The target is a cupin type-2 domain-containing protein from Alphaproteobacteria.

Target sequence: MIGIAEIAPNVSIGRHTHPGPESGYLIEGGFELLIDGEAPRMLKAGDSYKVPPRTVHDAKTGPEGAKVIATYVVEKGQPIASPAK

Starting nanobody, numbered sequentially along the chain: QVQLVESGGGLVQAGGSLTLSCVASGRTDSLNAAGWFRQAPGKEREFVAAILLSLGSTNYADSVKGRFTISRDDAKNTVYLQMNSLKPEETAVYYCAASDNFVLIPKDDRYDYWGQGTQVTVSS

This is the structural model for those sequences.
């Protein structure tokens, strides 16, 4: 599944997981990618990222917000995202 | 195919409260965002609030922050807008909208599905 995410400035999208891997490319703006077990990464337009399956992560947008194109590898019938603590 | 049906509109006195509901049906497992927009007579449709359905993150128009709350009940495929301290200028048709994408920006052309709207009238 491939999709677009467009998030307002200075927003946390919330800690969550995906059942399969996520691959993303930042089109506009920027965000801090917070993957449990990894150092925080500041991403800007032109950067790409990967999140392993079932790995808790969050994204916190900066003052320009963020527009991202992302692919999610999920089985039919599985939710794309699930909240985590 | 997703259908959205708003309810809960009506007449309320200024300073009063009202809760709008939006029930989604059809292929709702593809939805990742929902929001509320409103349009007063002679004005452009304006953003009110949005929520990421599975994640719970929200965004509000500045004019409603602290008075309106968007929420959802995933088990009922329902999104709510709690409106408190209503003002006469908030008289409008309120529309529920939803997207297959993760959308938390105040742009109506990013929403794929729309309800028919529910009228809210705030008397002074």
């Amino acid at each position: 599944m491939i999709g677009i995410a467009e998030i307002a400035p200075n927003v946390s999208i919330g800690r969550h997981t995906h059942p399969g891997p996520e691959s993303g490319y930042l089109i506009e703006g920027g965000f801090e990618l917070l993957i449990d077990g990894e150092a925080p990464r500041m991403l800007k337009a032109g950067d790409s990222y990967k999140v392993p399956p079932r790995t808790v992560h969050d994204a916190k947008t900066g003052p320009e917000g963020a527009k991202v194109i992302a692919t999610y590898v999920v089985e039919k019938g599985q939710p794309i995202a699930s909240p985590a603590k | 195919q997703v259908q959205l049906v708003e309810s809960g509109g009506g007449l309320v006195q200024a300073g009063g409260s009202l809760t709008l509901s939006c029930v989604a049906s059809g292929r709702t497992d593809s939805l990742n965002a929902a929001g509320w927009f409103r349009q007063a007579p002679g004005k452009e449709r304006e953003f009110v609030a949005a929520i990421l359905l599975s994640l719970g993150s929200t965004n509000y128009a500045d004019s409603v922050k602290g008075r309106f709350t968007i929420s959802r009940d995933d088990a009922k495929n329902t999104v709510y807008l709690q409106m408190n301290s209503l003002k006469p200028e908030e008289t409008a048709v309120y529309y529920c909208a939803a997207s297959d994408n993760f959308v938390l920006i105040p742009k109506d052309d990013r929403y794929d599905y729309w309800g028919q709207g529910t009228q809210v009238t705030v008397s002074s």

All structures and binding effects here come from computation, not measurement.

Is the nanobody's Lys107Arg variant expected to keep, gain or lose binding to the target?

Prediction: Likely to keep it. Position 107 lies in CDR3, and neither lysine nor arginine makes lasting contact with the target from there. One positive side chain replaces another, and the starting design remains the parent, the one on which the next variant is built.

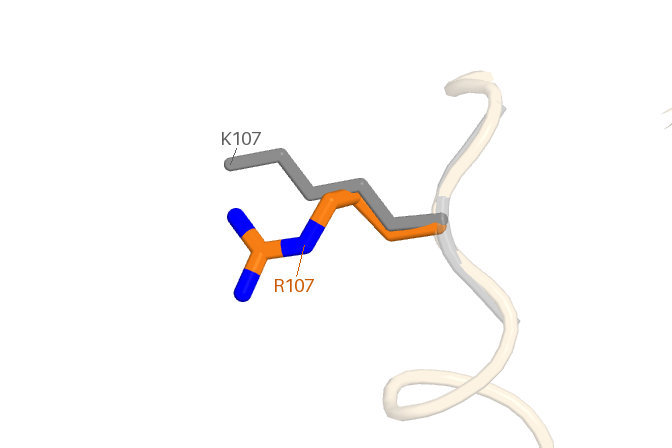
Lys107Arg has no target residue close enough to draw; close-ups show old side chains in gray, new ones in orange and target residues in blue. Each close-up shows one of several predicted models, with close polar atoms joined by dashes; the text counts only contacts that most of the models share.

Does Val103Leu sacrifice binding strength?

Prediction: No, strength improves. Val103 in CDR3 only grazes the target's Glu6, whereas the longer leucine packs against it, probably using the nonpolar stretch of the glutamate side chain. That appears to outweigh the loss of a hydrogen bond from the binder's Ser57 to the backbone of the target's Ser12. This variant becomes the parent.

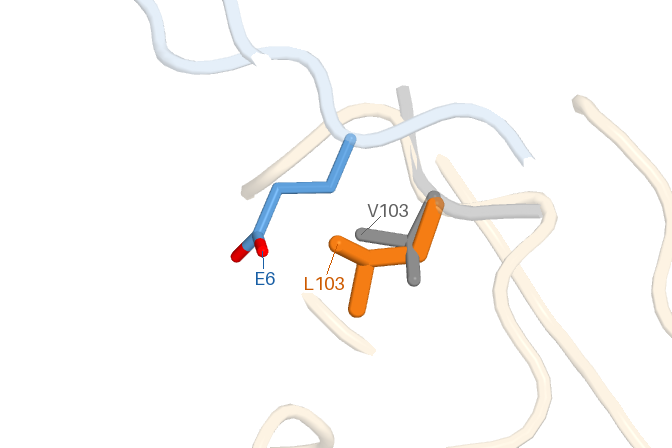
Val103Leu beside the target's Glu6.

What is the expected affinity change for the Leu104Phe variant?

Prediction: A large decrease. Leu104 in CDR3 packs against the target's Ile7 and forms backbone-to-backbone hydrogen bonds with its Glu6 and Ala8, much as neighboring strands pair in a sheet. With phenylalanine, no reliable bound structure emerges, so the new contacts are unknown. A rigid ring may fit poorly so close to paired backbones.

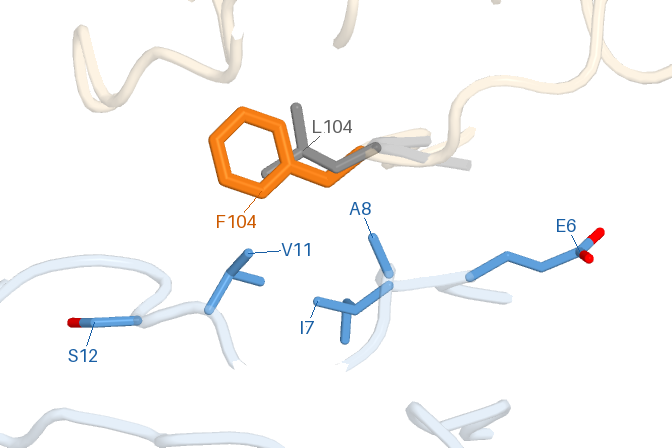
Leu104Phe with the target's Glu6, Ile7, Ala8, Val11 and Ser12.

Is the combination of Leu103Val and Leu104Gly neutral as far as binding goes?

Prediction: No, it's highly detrimental. The complex cannot be modelled with confidence. Valine undoes the earlier gain against the target's Glu6, while glycine removes the side chain that covered its Ile7 and makes the backbone more flexible. Either could contribute.

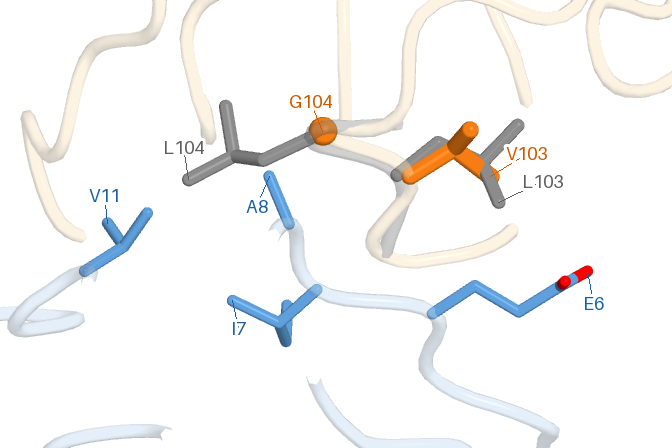
Leu103Val and Leu104Gly near the target's Glu6, Ile7, Ala8 and Val11.

Would the variant with Ser54Ala and Ser57Thr bind the target better or worse than the parent?

Prediction: Better. Both positions are in CDR2, and their own contacts hardly change. Residue 54 still just brushes the target's Ala81 and Pro83, and threonine, like serine, packs on the target's Ile13 and hydrogen-bonds to its backbone. The difference is at the binder's Leu55, which gains packing against the target's Ser82 and Pro83. The pair may settle the loop into a better position, and both substitutions are carried forward.

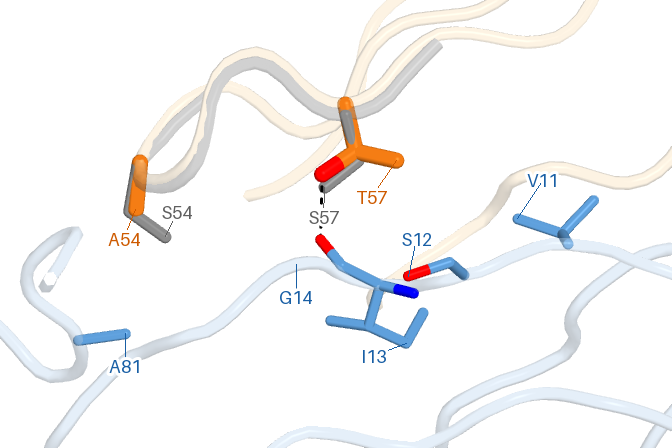
Ser54Ala and Ser57Thr with the target's Ser12, Ile13 and Ala81.

Do Ala54Gly and Thr57Lys affect how the nanobody binds the target?

Prediction: They seem to: binding weakens. Glycine loses the light touch on the target's Ala81 and Pro83. Lysine still lies against the target's Ile13, but its hydrogen bond goes to the backbone of Ser12 instead. Both new residues are more flexible, which may loosen CDR2.

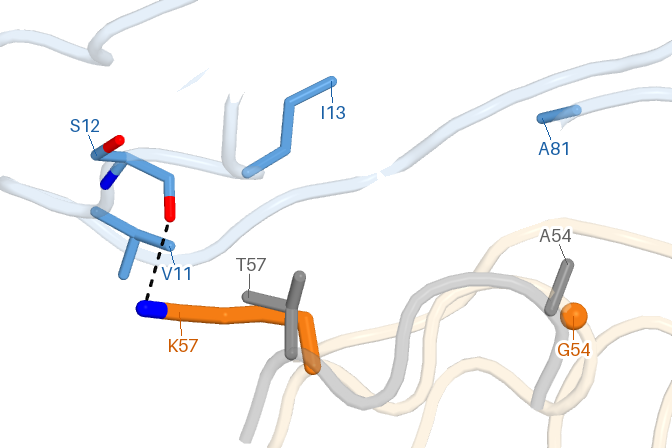
Ala54Gly and Thr57Lys near the target's Ser12, Ile13 and Ala81.

Should we expect the variant with Ala54Tyr and Thr57Leu to keep, gain or lose binding?

Prediction: Likely to lose a great deal. No trustworthy bound arrangement is found. Tyrosine puts a large ring where alanine just reached the target, and leucine has no hydroxyl to offer the backbone of the target's Ile13. Crowding and a lost hydrogen bond are both plausible causes.

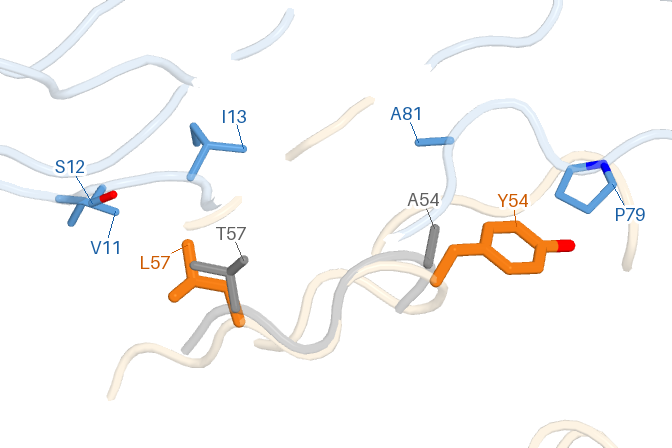
Ala54Tyr and Thr57Leu with the target's Ser12, Ile13, Pro79 and Ala81.

Do Leu52Pro and Phe102Met cost binding strength?

Prediction: Yes, much of it. In the parent, Leu52 in CDR2 scarcely meets the target's Ile13. Phe102 in CDR3 does more, packing on the target's Ala5 and Ile80 and pairing its backbone with Ile4 and Glu6. The variant's placement is uncertain, so we can only infer that proline distorts CDR2, that methionine replaces the flat ring poorly, or both.

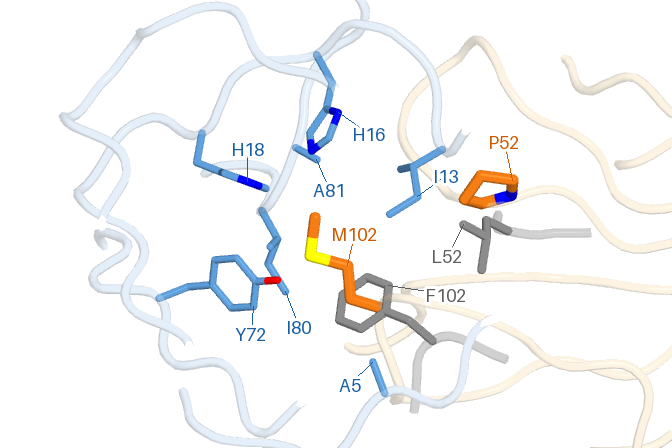
Leu52Pro and Phe102Met among the target's Ala5, Ile13, Tyr72 and Ile80.

What affinity change is expected from Thr57Ser together with Leu103Val?

Prediction: A large decrease. Both restore starting residues. Valine again only skims the target's Glu6, and the binder's Leu55 loses its packing on the target's Ser82 and Pro83. Serine regains the hydrogen bond to the target's Ser12, and the binder's Leu52, Ala54 and Leu55 add packing on the target's Ile13 or Ala81, but these gains apparently cannot compensate. Where contacts form seems to matter more than simply adding them.

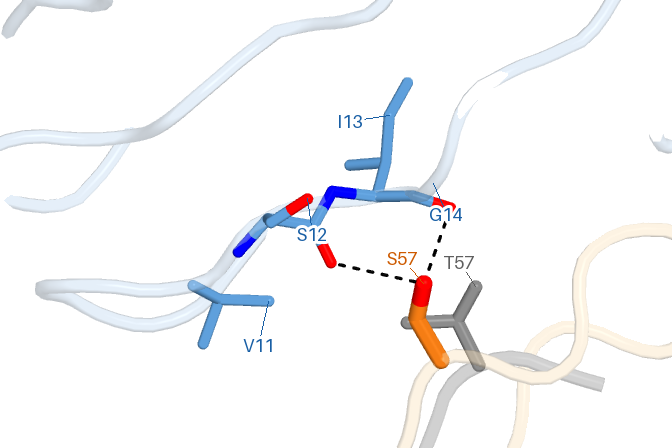
Thr57Ser beside the target's Val11, Ser12, Ile13 and Gly14.

Are Leu55Gly and Phe102Asp, taken together, neutral for binding?

Prediction: No, they're severely detrimental. The parent's Leu55 rests on the target's His16, Ala81, Ser82 and Pro83, and glycine has no side chain to do so. Aspartate brings a charge to where Phe102 met the target's nonpolar Ala5 and Ile80. With both loops stripped of a hydrophobic side chain, no dependable complex is obtained.

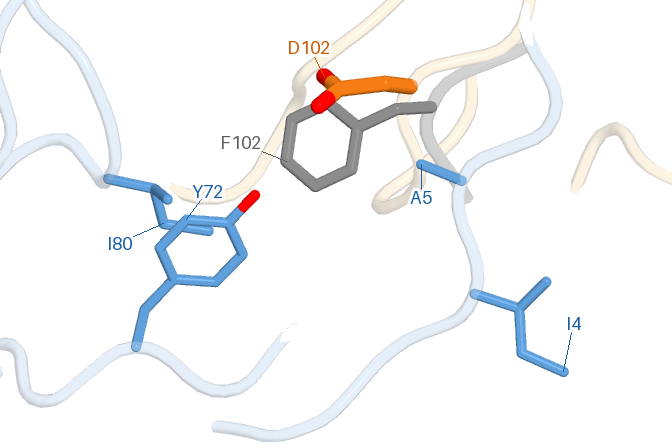
Phe102Asp with the target's Ile4, Ala5, Tyr72 and Ile80.

Would the variant with Ala33Ser and Lys107Arg bind better or worse than the parent?

Prediction: Better. Neither position 33 in CDR1 nor position 107 holds a steady contact with the target, before or after. The only new feature is that the binder's Arg110 sits near the target's like-charged Lys67, so the contacts do not explain the gain. Lys107Arg was neutral on an earlier parent, but Ala33Ser is untested alone, and we cannot assign the credit. Both enter the new parent.

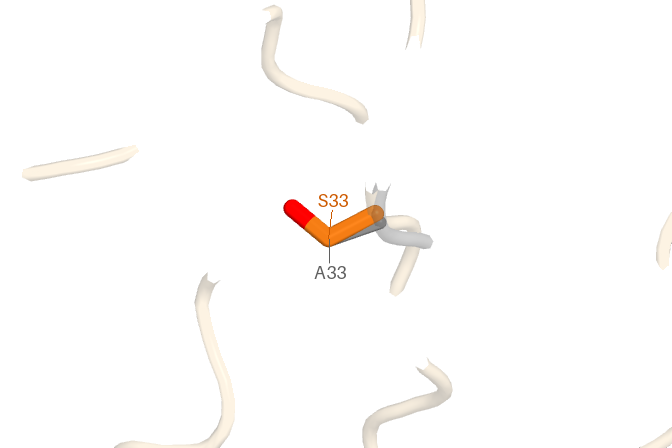
Ala33Ser, with no target residue near enough to be drawn.

Do Leu52Phe and Leu104Asn have any effect on binding?

Prediction: They seem to: binding weakens sharply. Phenylalanine packs on the target's Ile7 and Ile13, where Leu52 had only slight contact with Ile13. Asparagine still touches the target's Ile7 and hydrogen-bonds to its Glu6 and Ala8, and the binder's Asn101 gains a hydrogen bond to the backbone of the target's Ile4. Little is visibly lost, but a polar amide against isoleucine may be costly, or the new ring may crowd the site.

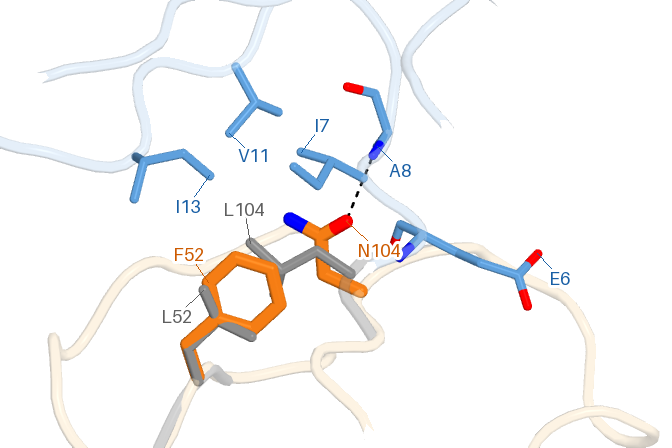
Leu52Phe and Leu104Asn with the target's Glu6, Ile7, Ala8 and Ile13.

Is the variant with Asn101Phe and Ile105Lys expected to keep, gain or lose binding?

Prediction: Likely to lose it by a wide margin. These CDR3 positions keep their partners, with 101 against the target's Ile4 and 105 against its Glu6 and Ile7, so the contacts alone give no reason. Lysine forms no salt bridge with that glutamate and may pay for bringing a charge near Ile7, though the bulk of phenylalanine could also be responsible.

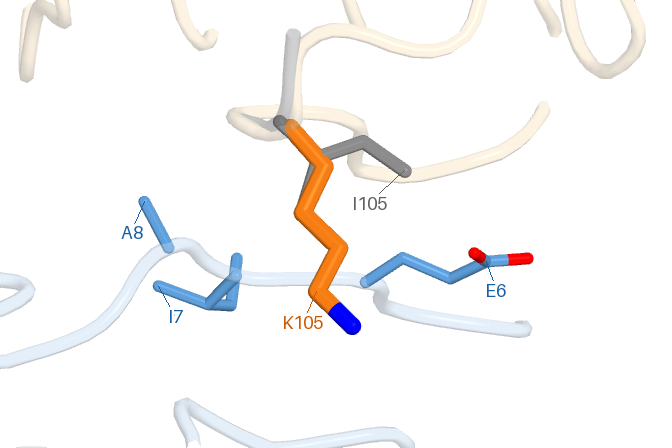
Ile105Lys beside the target's Glu6, Ile7 and Ala8.

On the present parent, does Leu104Phe sacrifice binding strength?

Prediction: Yes, heavily. This time a bound structure is available. The ring packs on the target's Ile7 and also reaches its Val11, the backbone pairing with Glu6 and Ala8 survives, and the binder's Arg110 is no longer close to the target's Lys67. None of this explains the loss, but the same result on different parents suggests that leucine's shape suits the site better.

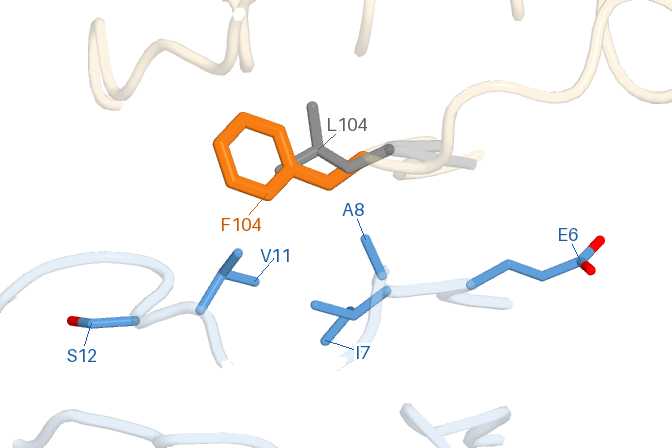
Leu104Phe against the target's Ile7 and Val11, with Glu6 and Ala8 nearby.

What is the expected affinity change with Leu103Asp and Arg110Ser?

Prediction: A large decrease. Aspartate hydrogen-bonds to the backbone of the target's Glu6, but replaces leucine's packing with a negative charge beside a negative side chain. Serine at 110, also in CDR3, trades arginine's packing and salt bridge with that glutamate for a hydrogen bond. The binder's Arg107 takes over the salt bridge, so repulsion and lost packing are the likelier causes.

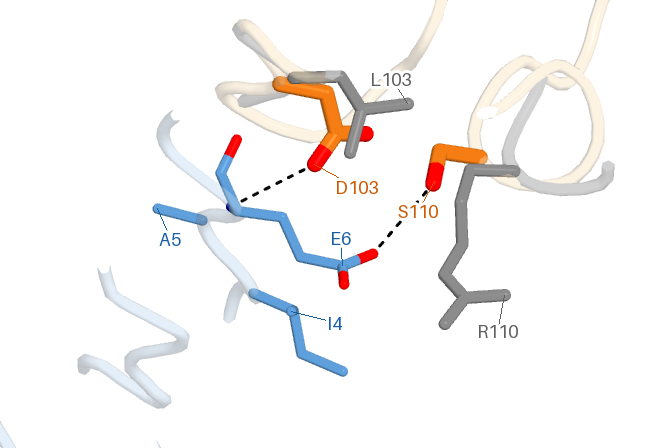
Leu103Asp and Arg110Ser near the target's Ile4, Ala5 and Glu6.

Is the pairing of Leu55Val and Phe102Trp a neutral change?

Prediction: No, it's detrimental to binding. The shorter valine keeps the target's His16 but loses Ala81, Ser82 and Pro83. Tryptophan preserves the backbone pairing and the contact with the target's Ala5, but packs on Ala81 in place of Ile80. The binder's Asn101 gains a hydrogen bond to the backbone of the target's Ile4, yet staying hydrophobic seems insufficient when reach and shape change.

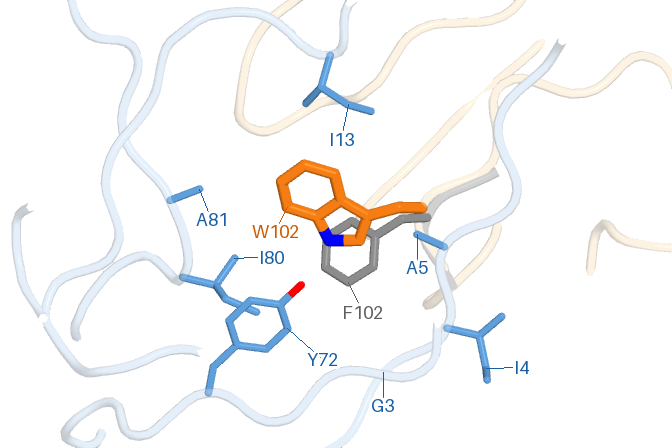
Phe102Trp with the target's Ile4, Ala5, Ile80 and Ala81.

Would the variant with Asn101Asp and Arg110Pro bind better or worse than the parent?

Prediction: Neither; about the same. Aspartate lies against the target's Ile4 as the similarly sized asparagine did. Proline gives up the salt bridge and nearly all contact with the target's Glu6, but also ends the close approach to its Lys67. The binder's Arg107 again pairs with the glutamate, which may cushion the loss. The parent is retained.

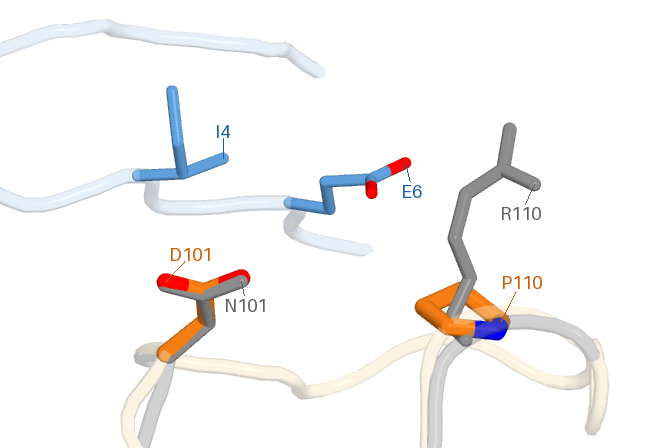
Asn101Asp and Arg110Pro with the target's Ile4 and Glu6.

Does Leu55Gln affect how the nanobody binds?

Prediction: It seems to: binding becomes much weaker. Glutamine retains contact with the target's Ala81 but loses His16, Ser82 and Pro83. As the only substitution here, it shows how much position 55 matters in the model. This patch apparently prefers a branched hydrocarbon to a polar amide.

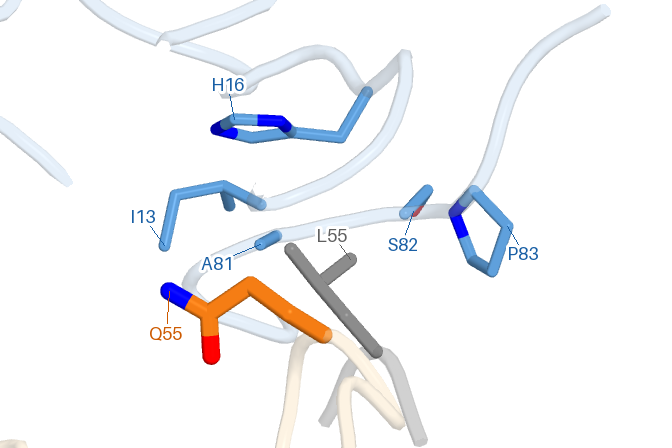
Leu55Gln among the target's His16, Ala81, Ser82 and Pro83.

Should the variant with Phe102Leu and Arg110His keep, gain or lose binding?

Prediction: Likely to lose much of it. Leucine maintains the backbone pairing and the contact with the target's Ala5, but exchanges Ile80 for Tyr72. Histidine packs on and hydrogen-bonds to the target's Glu6 without a salt bridge, and the binder's Asn101 again bonds to the backbone of the target's Ile4. Losing Ile80 may hurt, but so may losing the salt bridge, which Arg107 does not replace this time.

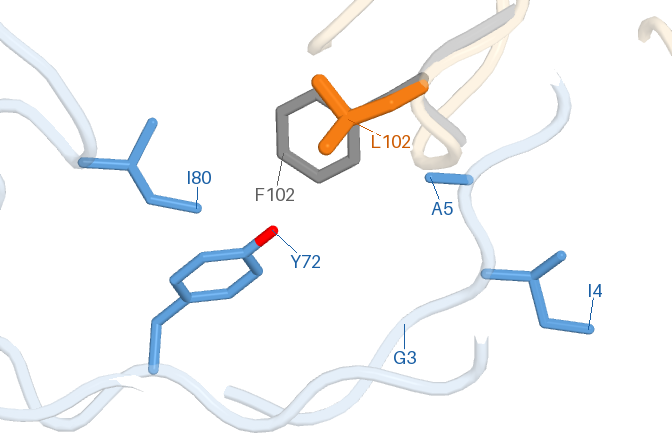
Phe102Leu with the target's Ala5, Tyr72 and Ile80.

The best design overall carries Ala33Ser, Ser54Ala, Ser57Thr, Val103Leu and Lys107Arg. It has a confidently modelled interface and is predicted to bind far better than the starting nanobody.

Final sequence: QVQLVESGGGLVQAGGSLTLSCVASGRTDSLNSAGWFRQAPGKEREFVAAILLALGTTNYADSVKGRFTISRDDAKNTVYLQMNSLKPEETAVYYCAASDNFLLIPRDDRYDYWGQGTQVTVSS

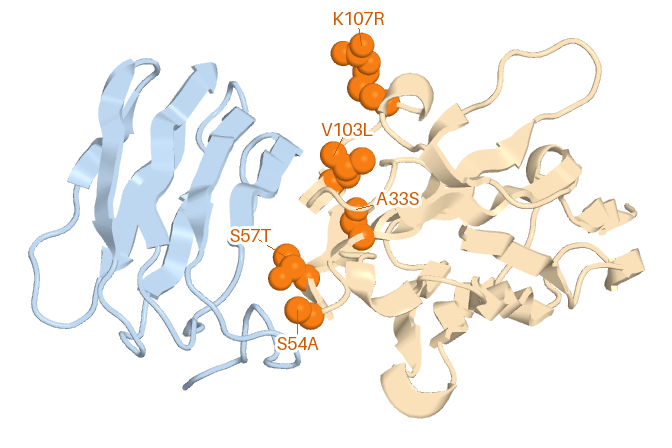
The final complex, with the target in pale blue, the nanobody in pale orange and side chains that differ from the start as orange spheres.

What, then, does this target want from a binder? The predictions favor a CDR3 that pairs its backbone with the target's Ile4, Glu6 and Ala8 through positions 102 and 104 and lays hydrophobic side chains alongside. That means phenylalanine at 102 on the target's Ala5 and Ile80, leucine at 103 on Glu6, leucine at 104 on Ile7, and isoleucine at 105 on Glu6 and Ile7. They also favor a compact residue at 101 and an arginine within reach of the target's Glu6, whether from 110 or 107.

In CDR2, the predictions favor leucine at 55 across the target's His16, Ala81, Ser82 and Pro83, accompanied by a small alanine at 54 and a threonine at 57 that hydrogen-bonds to the backbone of the target's Ile13.

The clearest things to avoid are phenylalanine at 104 and glutamine at 55, each predicted to weaken binding greatly on its own. Paired substitutions also argue, less directly, against shortening Leu55 or Leu103, replacing Phe102, putting polar or charged residues on the hydrophobic contacts, and placing an acid at 103 beside the target's Glu6.